A phenylalanine sits among threonines and glutamates on a helix of the target, the Toprim domain of recombination protein RecR from Rickettsia conorii. The binder, an antibody Fv, covers this helix and a nearby loop bearing an arginine. All structures and binding effects here are computed, not measured.

Target: SIIAIVETVAELWAMERSGNFKGLYHVLGHNLSATSRQNPSILRLPELLTRCFAENIKEVIIATNSTLEGQTTAYFITEYLKEHPAKISRLASGIP

Starting Fv: VH: QVQLQESGPGLVKPSQTLSLTCSFSGFSSSDFYYLFGWIRQPSGKGLEWLAYIHNPEMELYNPSLKSRLTISKDTSKNQVSLKITSVTAADTAVYFCARADGVIPEYWGQGTLVTVSS VL: DIQMTQSTSSLSASVGDRVTITCRASQRISDYVAWYQQKPGKAVKLLIYYADELQSGVPSRFSGSGSGTDYTLTISSLQQEDFATYFCQQIYETPVTFGQGTKLEIK

In silico complex, binder last:
């Protein structure tokens, strides 16, 4: 199984419209800079990790945008998932 | 109450290495999401971002200065450090440390002046 | 690199005035703009982030607006303590860059 991490539901829809991805989605809803920036659960990373184990995820594709904030978010997700055996990859240009 | 305090040498001779330390306190241990960084301001000039750090695998540097900069963090001492090698008069500035929430430098120290002079 | 331009280096104004400070990015930056207040010898203070979000503890007379390449900071009724230098910053990409500053002086 493959899971794609996107920032918003609009980006989920864009990726679905492309027809090139048939995996699961995790929608962050926020980047690191939301109004509750000091609340790590706002990115729902514990939920993501639990889901990766429960769904036996083999690959995580990080599709956050290419801004500094998106790159920093991708880094923190990668650090959070480092003990899970899934392959972690990043979309080069984000979602069209 | 979040506090950051810069400490530096005041005066450094050209071609030497400038070393700065930032001590921080007054915030929770949830540093997983915080970046610490350095910004400088030459006299009468604008602000120039130098670097951010979370840990050794996450160091971001201003590309124009990257070859001369080293940022490090010592969590046991609650300190972030910056080294600038081969300094010239152009490195004379007030140096600020900052804690970024995400990528926004939300809390700043009051700054420490470093003068590069022979 | 993205250049941030504050075309006005200084402004003179009186207490009670409405003041607008502008900032232009060299490319579209999708509202990834912050505004700061700087007074001599004091820590820099964040006022506005993401173009229009007010930082906690900042008086409501401060507001931000703009989109694309053009952004503004507005002080709706200037107070004595607001005489300072104001900087914009883009946080869209590295290197993060600042405007050159606009000094707000008492008339």

Binder residues carry H: or L: for the heavy or light chain, target residues have no prefix, and numbering runs sequentially along each chain. The template is the best design so far, initially the starting Fv.

Design 1 is H:M58F + H:G102F + L:I91Y. H:Met58 rests on Thr72 and Tyr75, while H:Gly102 grazes Leu32 and L:Ile91 grazes Leu68. In this variant, the predicted interaction with the target is strengthened, and it becomes the template. H:Phe102 lies against Ser36, Glu69, Thr72, Thr73 and Phe76, H:Phe58 keeps the methionine's partners, and L:Tyr91 stays peripheral. A ring filling the space beside the helix is the likeliest cause, though the mutations arrive together.

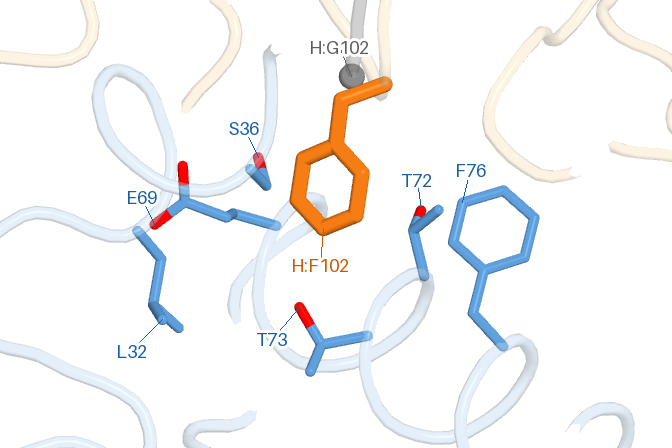
H:G102F beside Glu69, Thr72, Thr73 and Phe76, with the old side chain gray, the new one orange and target residues blue. Dashes in these pictures mark polar contacts in a single prediction; the text goes by what most predictions agree on, which may be fewer bonds.

Design 2 is H:F32I + H:Y33D + L:E53Y. H:Phe32 contacts Phe76, Glu79 and Tyr80; H:Tyr33 contacts Asn39, Pro40, Leu43 and Phe76; L:Glu53 brushes Asn31. With these mutations, predicted affinity falls, and the template stays. H:Ile32 retains only Tyr80, H:Asp33 hydrogen-bonds to Tyr80, and L:Tyr53 meets Ala34 and Gln38. H:Phe102 also loses Glu69, Thr72 and Thr73, so disturbed packing along the helix may be responsible.

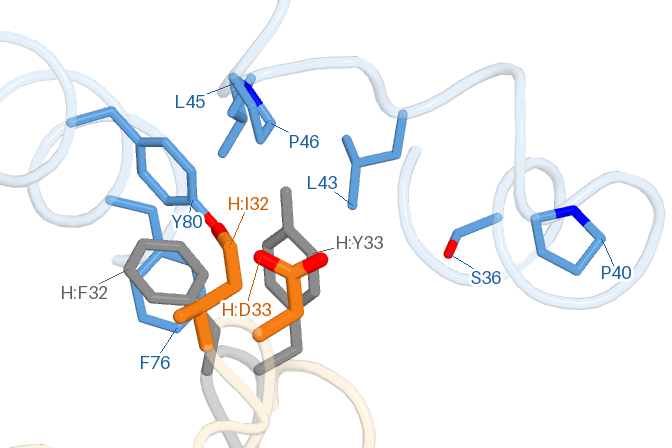
H:Y33D + H:F32I with Pro40, Leu43, Phe76 and Tyr80.

Design 3 is H:N55D + H:E57R + L:E53N. H:Asn55 hydrogen-bonds to Tyr75, H:Glu57 has no lasting partner, and L:Glu53 brushes Asn31. The thing to know about this set is that it slightly strengthens the modelled interaction, making it the template. H:Arg57 forms a salt bridge with Glu79, and L:Asn53 grazes Ala34. H:Asp55 keeps the Tyr75 bond but brings negative charge near Glu79, perhaps offsetting part of the gain.

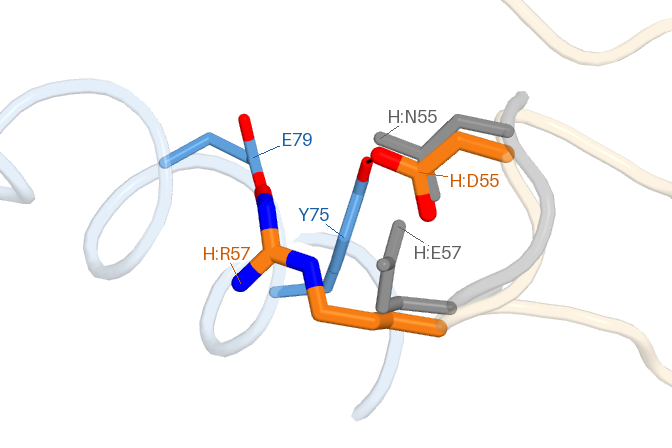
H:N55D + H:E57R with Tyr75 and Glu79.

Design 4 is H:F32K + L:Q55E + L:Y92K. H:Phe32 contacts Pro40, Phe76 and Tyr80, and its backbone bonds to Gln38. L:Gln55 is unengaged, while L:Tyr92 rests on Thr67 and shares a backbone hydrogen bond with Leu68. This binder is expected to bind about as avidly as the template, which stays. Both lysines keep the backbone bonds, which need no particular side chain. H:Lys32 gives up the ring's packing at no evident cost, and L:Glu55 only skims Arg37.

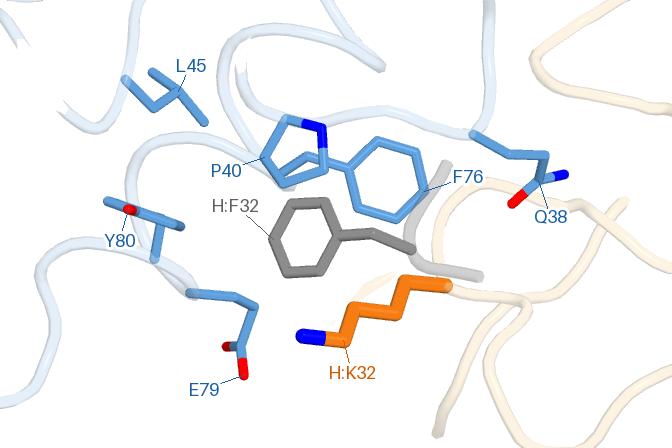
H:F32K with Gln38, Pro40, Phe76 and Tyr80.

Design 5 is H:D31K + L:Y32D + L:Y92K. H:Asp31 touches Gln38, L:Tyr32 lies against Glu69 and hydrogen-bonds to it, and L:Tyr92 holds Thr67 and Leu68. In this variant, the computed interaction is probably weakened, and the template stands. H:Lys31 loses Gln38, L:Asp32 sets an acid beside Glu69, and L:Lys92 keeps its partners. Repulsion or the lost Gln38 contact could contribute, but neither is isolated.

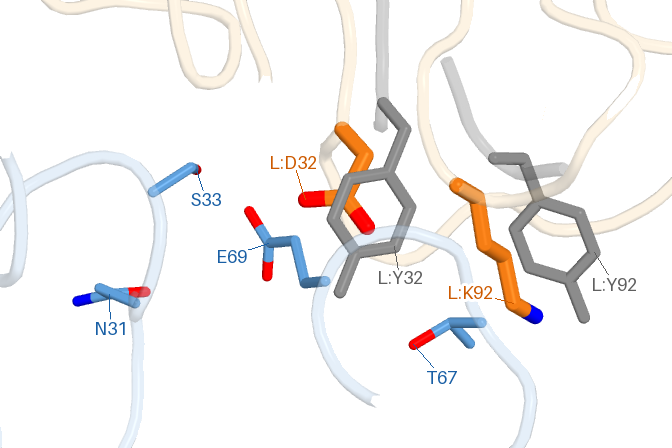
L:Y32D + L:Y92K with Thr67 and Glu69.

Design 6 is H:D31K + H:F32I + H:Y33F. All three original residues touch Gln38, both rings contact Pro40 and Phe76, and H:Tyr33 hydrogen-bonds to the Pro40 backbone. With these mutations, predicted affinity probably falls, so none is kept. H:Lys31 and H:Ile32 make only glancing contact, H:Phe33 shifts toward Thr72 and Tyr75, and H:His54 loses its Tyr75 bond and Phe76 packing. The rearranged loop may fit less well as a whole.

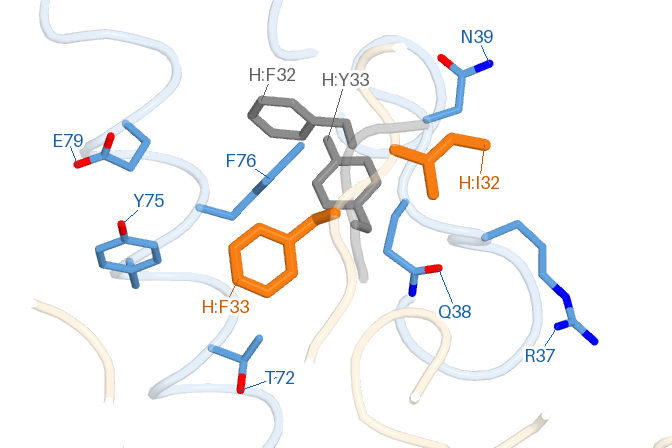
H:Y33F + H:F32I with Gln38, Thr72, Tyr75 and Phe76.

Design 7 is H:Y33S + L:Y32R + L:Y50S. H:Tyr33 spans Gln38 to Pro40, Leu43 and Phe76; L:Tyr32 holds Glu69; L:Tyr50 covers Asn31, Ser33 and Ala34. The point to note is that the predicted interaction is left about the same, and the template stays. H:Ser33 hydrogen-bonds to Asn39 and L:Ser50 to Asn31. L:Arg32 forms a salt bridge with Glu69 and bonds to the His30 backbone, possibly compensating for lost aromatic packing.

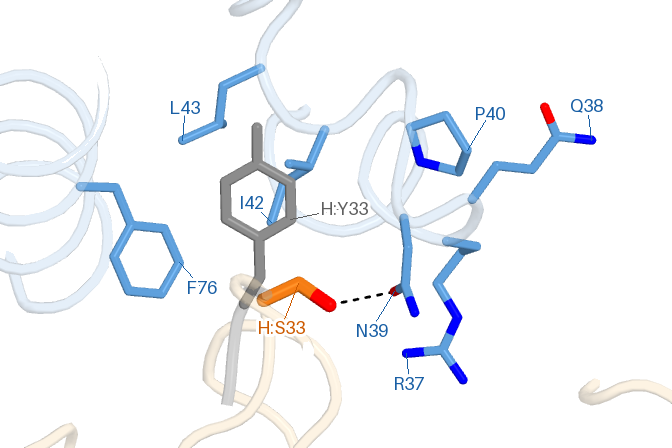
H:Y33S with Asn39, Pro40, Ile42 and Phe76.

Design 8 is H:D55N + H:F102G + L:Y91I, all reversions. H:Asp55 bonds to Tyr75, H:Phe102 contacts Leu32, Glu69, Thr72, Thr73 and Phe76, and L:Tyr91 skims Ser33 and Leu68. By prediction, this binder probably binds less avidly than the template, and it is dropped. H:Asn55 keeps its bond and L:Ile91 stays peripheral, but H:Gly102 only brushes Leu32 and Ser33. The missing ring is the likeliest cost.

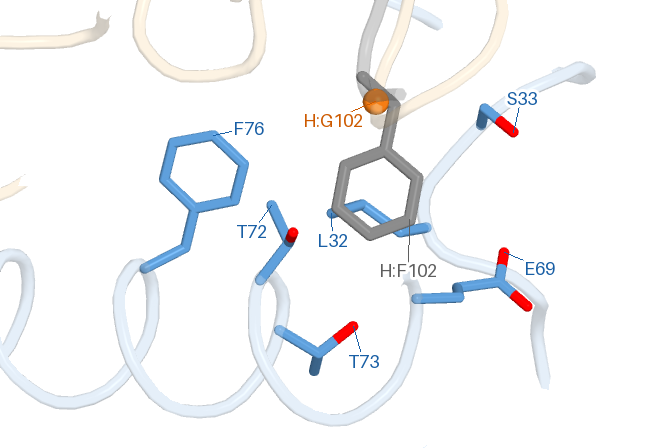
H:F102G with Leu32, Glu69, Thr72, Thr73 and Phe76.

Design 9 is H:F32K + L:Q55E + L:E93Y. H:Phe32 engages Gln38, Pro40, Phe76 and Tyr80, L:Gln55 is free, and L:Glu93 grazes Leu68. In this variant, the predicted interaction is strengthened, and it becomes the template. L:Glu55 forms a salt bridge with Arg37, L:Tyr93 lies on Ser66 and Thr67, and H:Lys32 merely skims Phe76. Design 4 shares the first two mutations without a gain, suggesting that L:Tyr93 helps in this combination, perhaps alongside the new bridge.

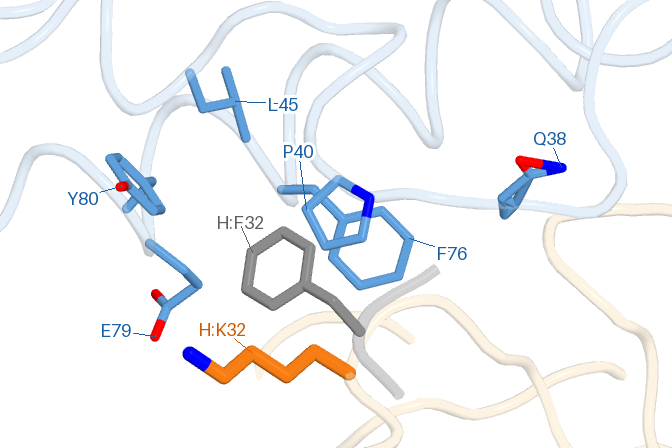
H:F32K with Gln38, Pro40, Phe76 and Tyr80.

Design 10 is H:S30D + H:F58Y + L:Y92K. H:Ser30 is unengaged, H:Phe58 rests on Gln71, Thr72 and Tyr75, and L:Tyr92 holds Thr67 and Leu68. With these mutations, computed affinity stays about where it was, and the template is retained. H:Asp30 finds no partner, L:Lys92 keeps the existing ones, and H:Tyr58 adds hydrogen bonds to Gln71 and Thr72. These may simply replace bonds to water.

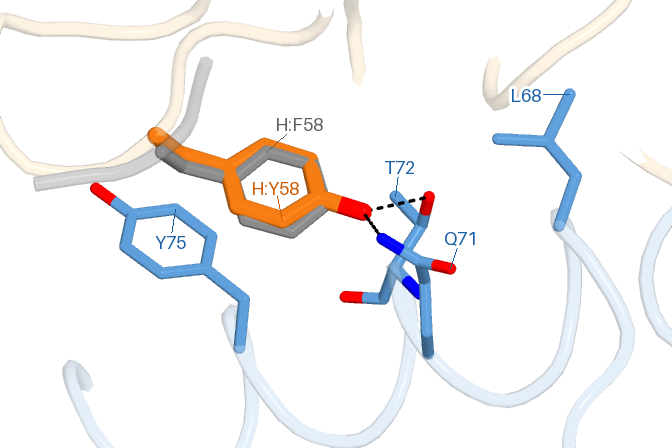
H:F58Y with Gln71, Thr72 and Tyr75.

Design 11 is H:R57S + H:F102G + L:Y93K. H:Arg57 pairs with Glu79, H:Phe102 contacts Ser33 and the helix face from Glu69 to Phe76, and L:Tyr93 covers Ser66 and Thr67. The thing to know here is that the predicted interaction weakens greatly, so the template stays. All three replacements make only faint contact, and H:Leu35 and H:Phe58 lose some helix packing too. Removing several supports at once probably explains the size of the drop.

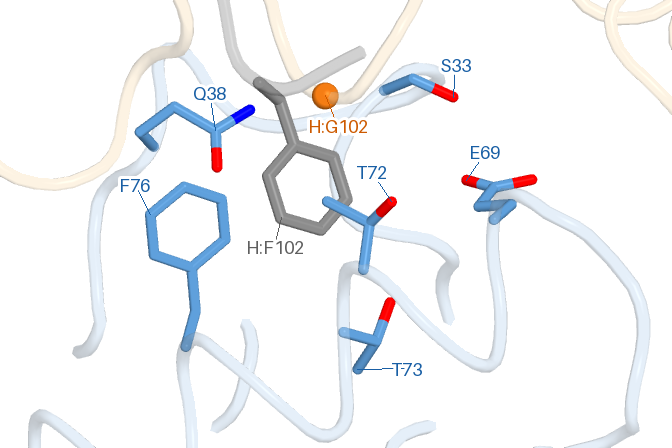
H:F102G with Ser33, Glu69, Thr72, Thr73 and Phe76.

Design 12 is H:E106A + L:Y92K + L:Y93I. H:Glu106 forms a salt bridge with Arg37, and the two tyrosines line Ser66 to Leu68. This binder is expected to bind about as avidly as the template and is not adopted. H:Ala106 loses the bridge, L:Ile93 just brushes Thr67 and Leu68, and L:Lys92 preserves the backbone bond. H:Asp101 and L:Glu55 still pair with Arg37, which may make another acid redundant.

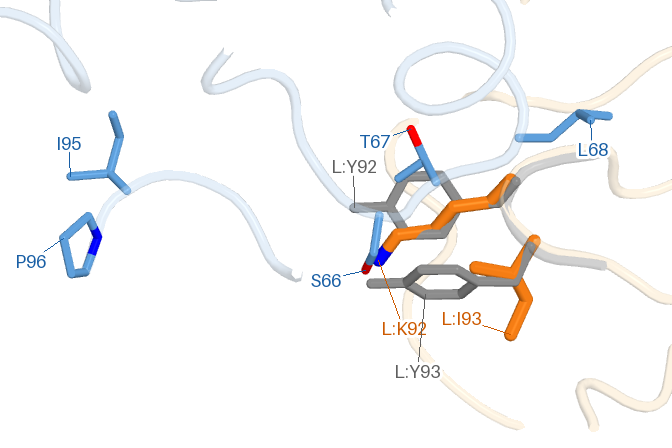
L:Y92K + L:Y93I with Ser66, Thr67 and Leu68.

Design 13 is L:Y32D + L:E55Q + L:Y93S. L:Tyr32 bonds to Glu69, L:Glu55 pairs with Arg37, and L:Tyr93 covers Ser66 and Thr67. In this variant, the modelled interaction is roughly preserved, and the template stands. L:Asp32 faces the like charge of Glu69, L:Gln55 disengages, and L:Ser93 grazes Leu68. The contacts do not explain this tolerance, which cautions against blaming L:Y32D alone for design 5.

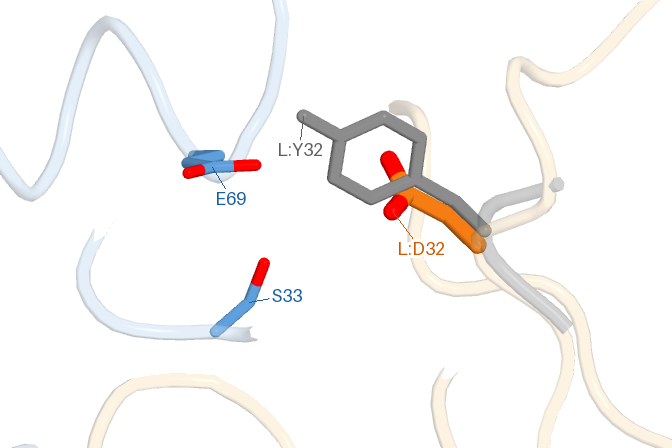
L:Y32D with Ser33 and Glu69.

Design 14 is H:F58Y + L:N53E + L:Y93E. H:Phe58 rests on Gln71, Thr72 and Tyr75, L:Asn53 brushes Ala34, and L:Tyr93 covers Ser66 and Thr67. With these mutations, predicted affinity holds about level, and the template is unchanged. H:Tyr58 adds hydrogen bonding to Thr72, while the glutamates make little or no contact. Either that bonding compensates, or L:Tyr93 matters less than design 9 suggests, as designs 12 and 13 also imply.

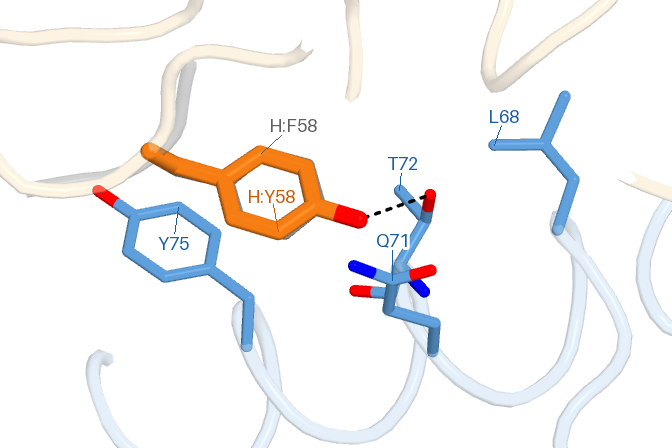
H:F58Y with Leu68, Gln71, Thr72 and Tyr75.

Design 15 is H:R57E + H:F102G + L:Y93E. H:Arg57 pairs with Glu79, H:Phe102 sits between Ser33 and the Phe76 helix, and L:Tyr93 covers Ser66 and Thr67. What matters about this set is that it weakens the computed interaction, and it is dropped. The binder shifts on the target, H:Glu57 has no stable partner, and H:Gly102 and L:Glu93 scarcely reach the surface. Lost helix packing again seems the main cause.

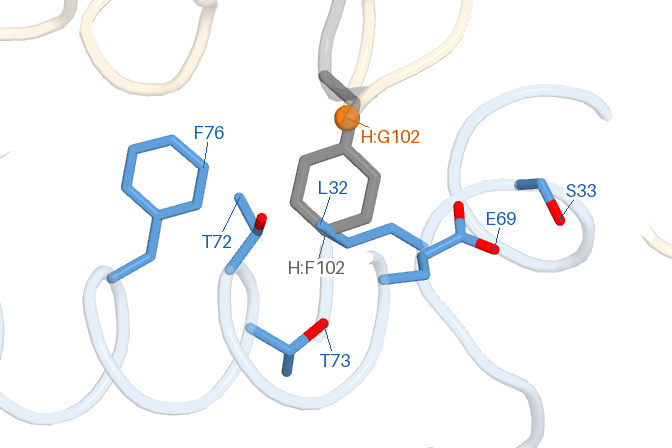
H:F102G with Leu32, Ser33, Thr72, Thr73 and Phe76.

Design 16 is H:Y33F + H:R57E + L:E55Q. H:Tyr33 contacts Pro40 and Phe76, H:Arg57 pairs with Glu79, and L:Glu55 pairs with Arg37. This binder is predicted to bind about as avidly as the template, which stays. H:Phe33 meets Ile42 and Phe76, both salt bridges disappear, and H:Phe102 gains Leu32, Asn39 and Ile42. The bridges appear dispensable while that ring is in place.

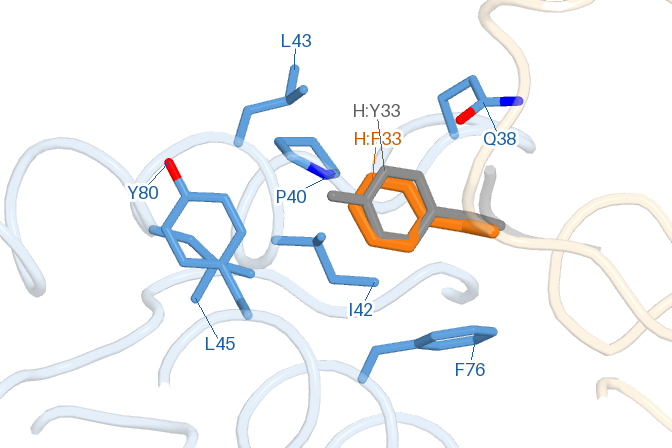
H:Y33F with Pro40, Ile42 and Phe76.

The best overall is design 9, predicted to bind far better than the start, with moderate confidence in its modelled interface. It carries H:F32K + H:N55D + H:E57R + H:M58F + H:G102F + L:E53N + L:Q55E + L:I91Y + L:E93Y.

Final Fv: VH: QVQLQESGPGLVKPSQTLSLTCSFSGFSSSDKYYLFGWIRQPSGKGLEWLAYIHDPRFELYNPSLKSRLTISKDTSKNQVSLKITSVTAADTAVYFCARADFVIPEYWGQGTLVTVSS VL: DIQMTQSTSSLSASVGDRVTITCRASQRISDYVAWYQQKPGKAVKLLIYYADNLESGVPSRFSGSGSGTDYTLTISSLQQEDFATYFCQQYYYTPVTFGQGTKLEIK

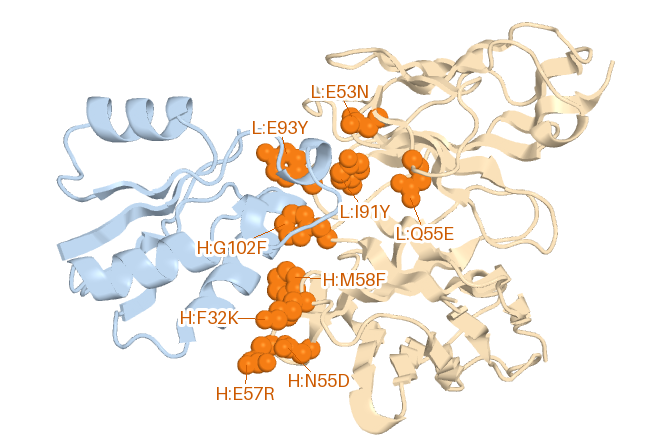
The final complex, with the target pale blue, the binder pale orange and side chains that differ from the start as orange spheres.

The predictions most consistently favor a phenylalanine at H:102, set against Glu69, Thr72, Thr73 and Phe76. Every return to glycine fares worse or probably worse, although that mutation is never made alone. Around it, the favored designs line the helix with H:His54, H:Val103 and phenylalanine or tyrosine at H:58. They also bond to Tyr75 through asparagine or aspartate at H:55, and to Leu68 through the backbone of L:92, where tyrosine or lysine serves.

More weakly, the predictions favor acids around Arg37 at H:101, H:106 and L:55, arginine at H:57 opposite Glu79, and tyrosine at L:93 over Ser66 and Thr67. Several of these can be lost with little predicted change. Besides glycine at H:102, the mutations to avoid are H:D31K, H:F32I and H:Y33D, which appear only in designs that fare worse or probably worse. Their individual shares are unknown, and that loop does tolerate lysine at H:32 and serine or phenylalanine at H:33 in other combinations.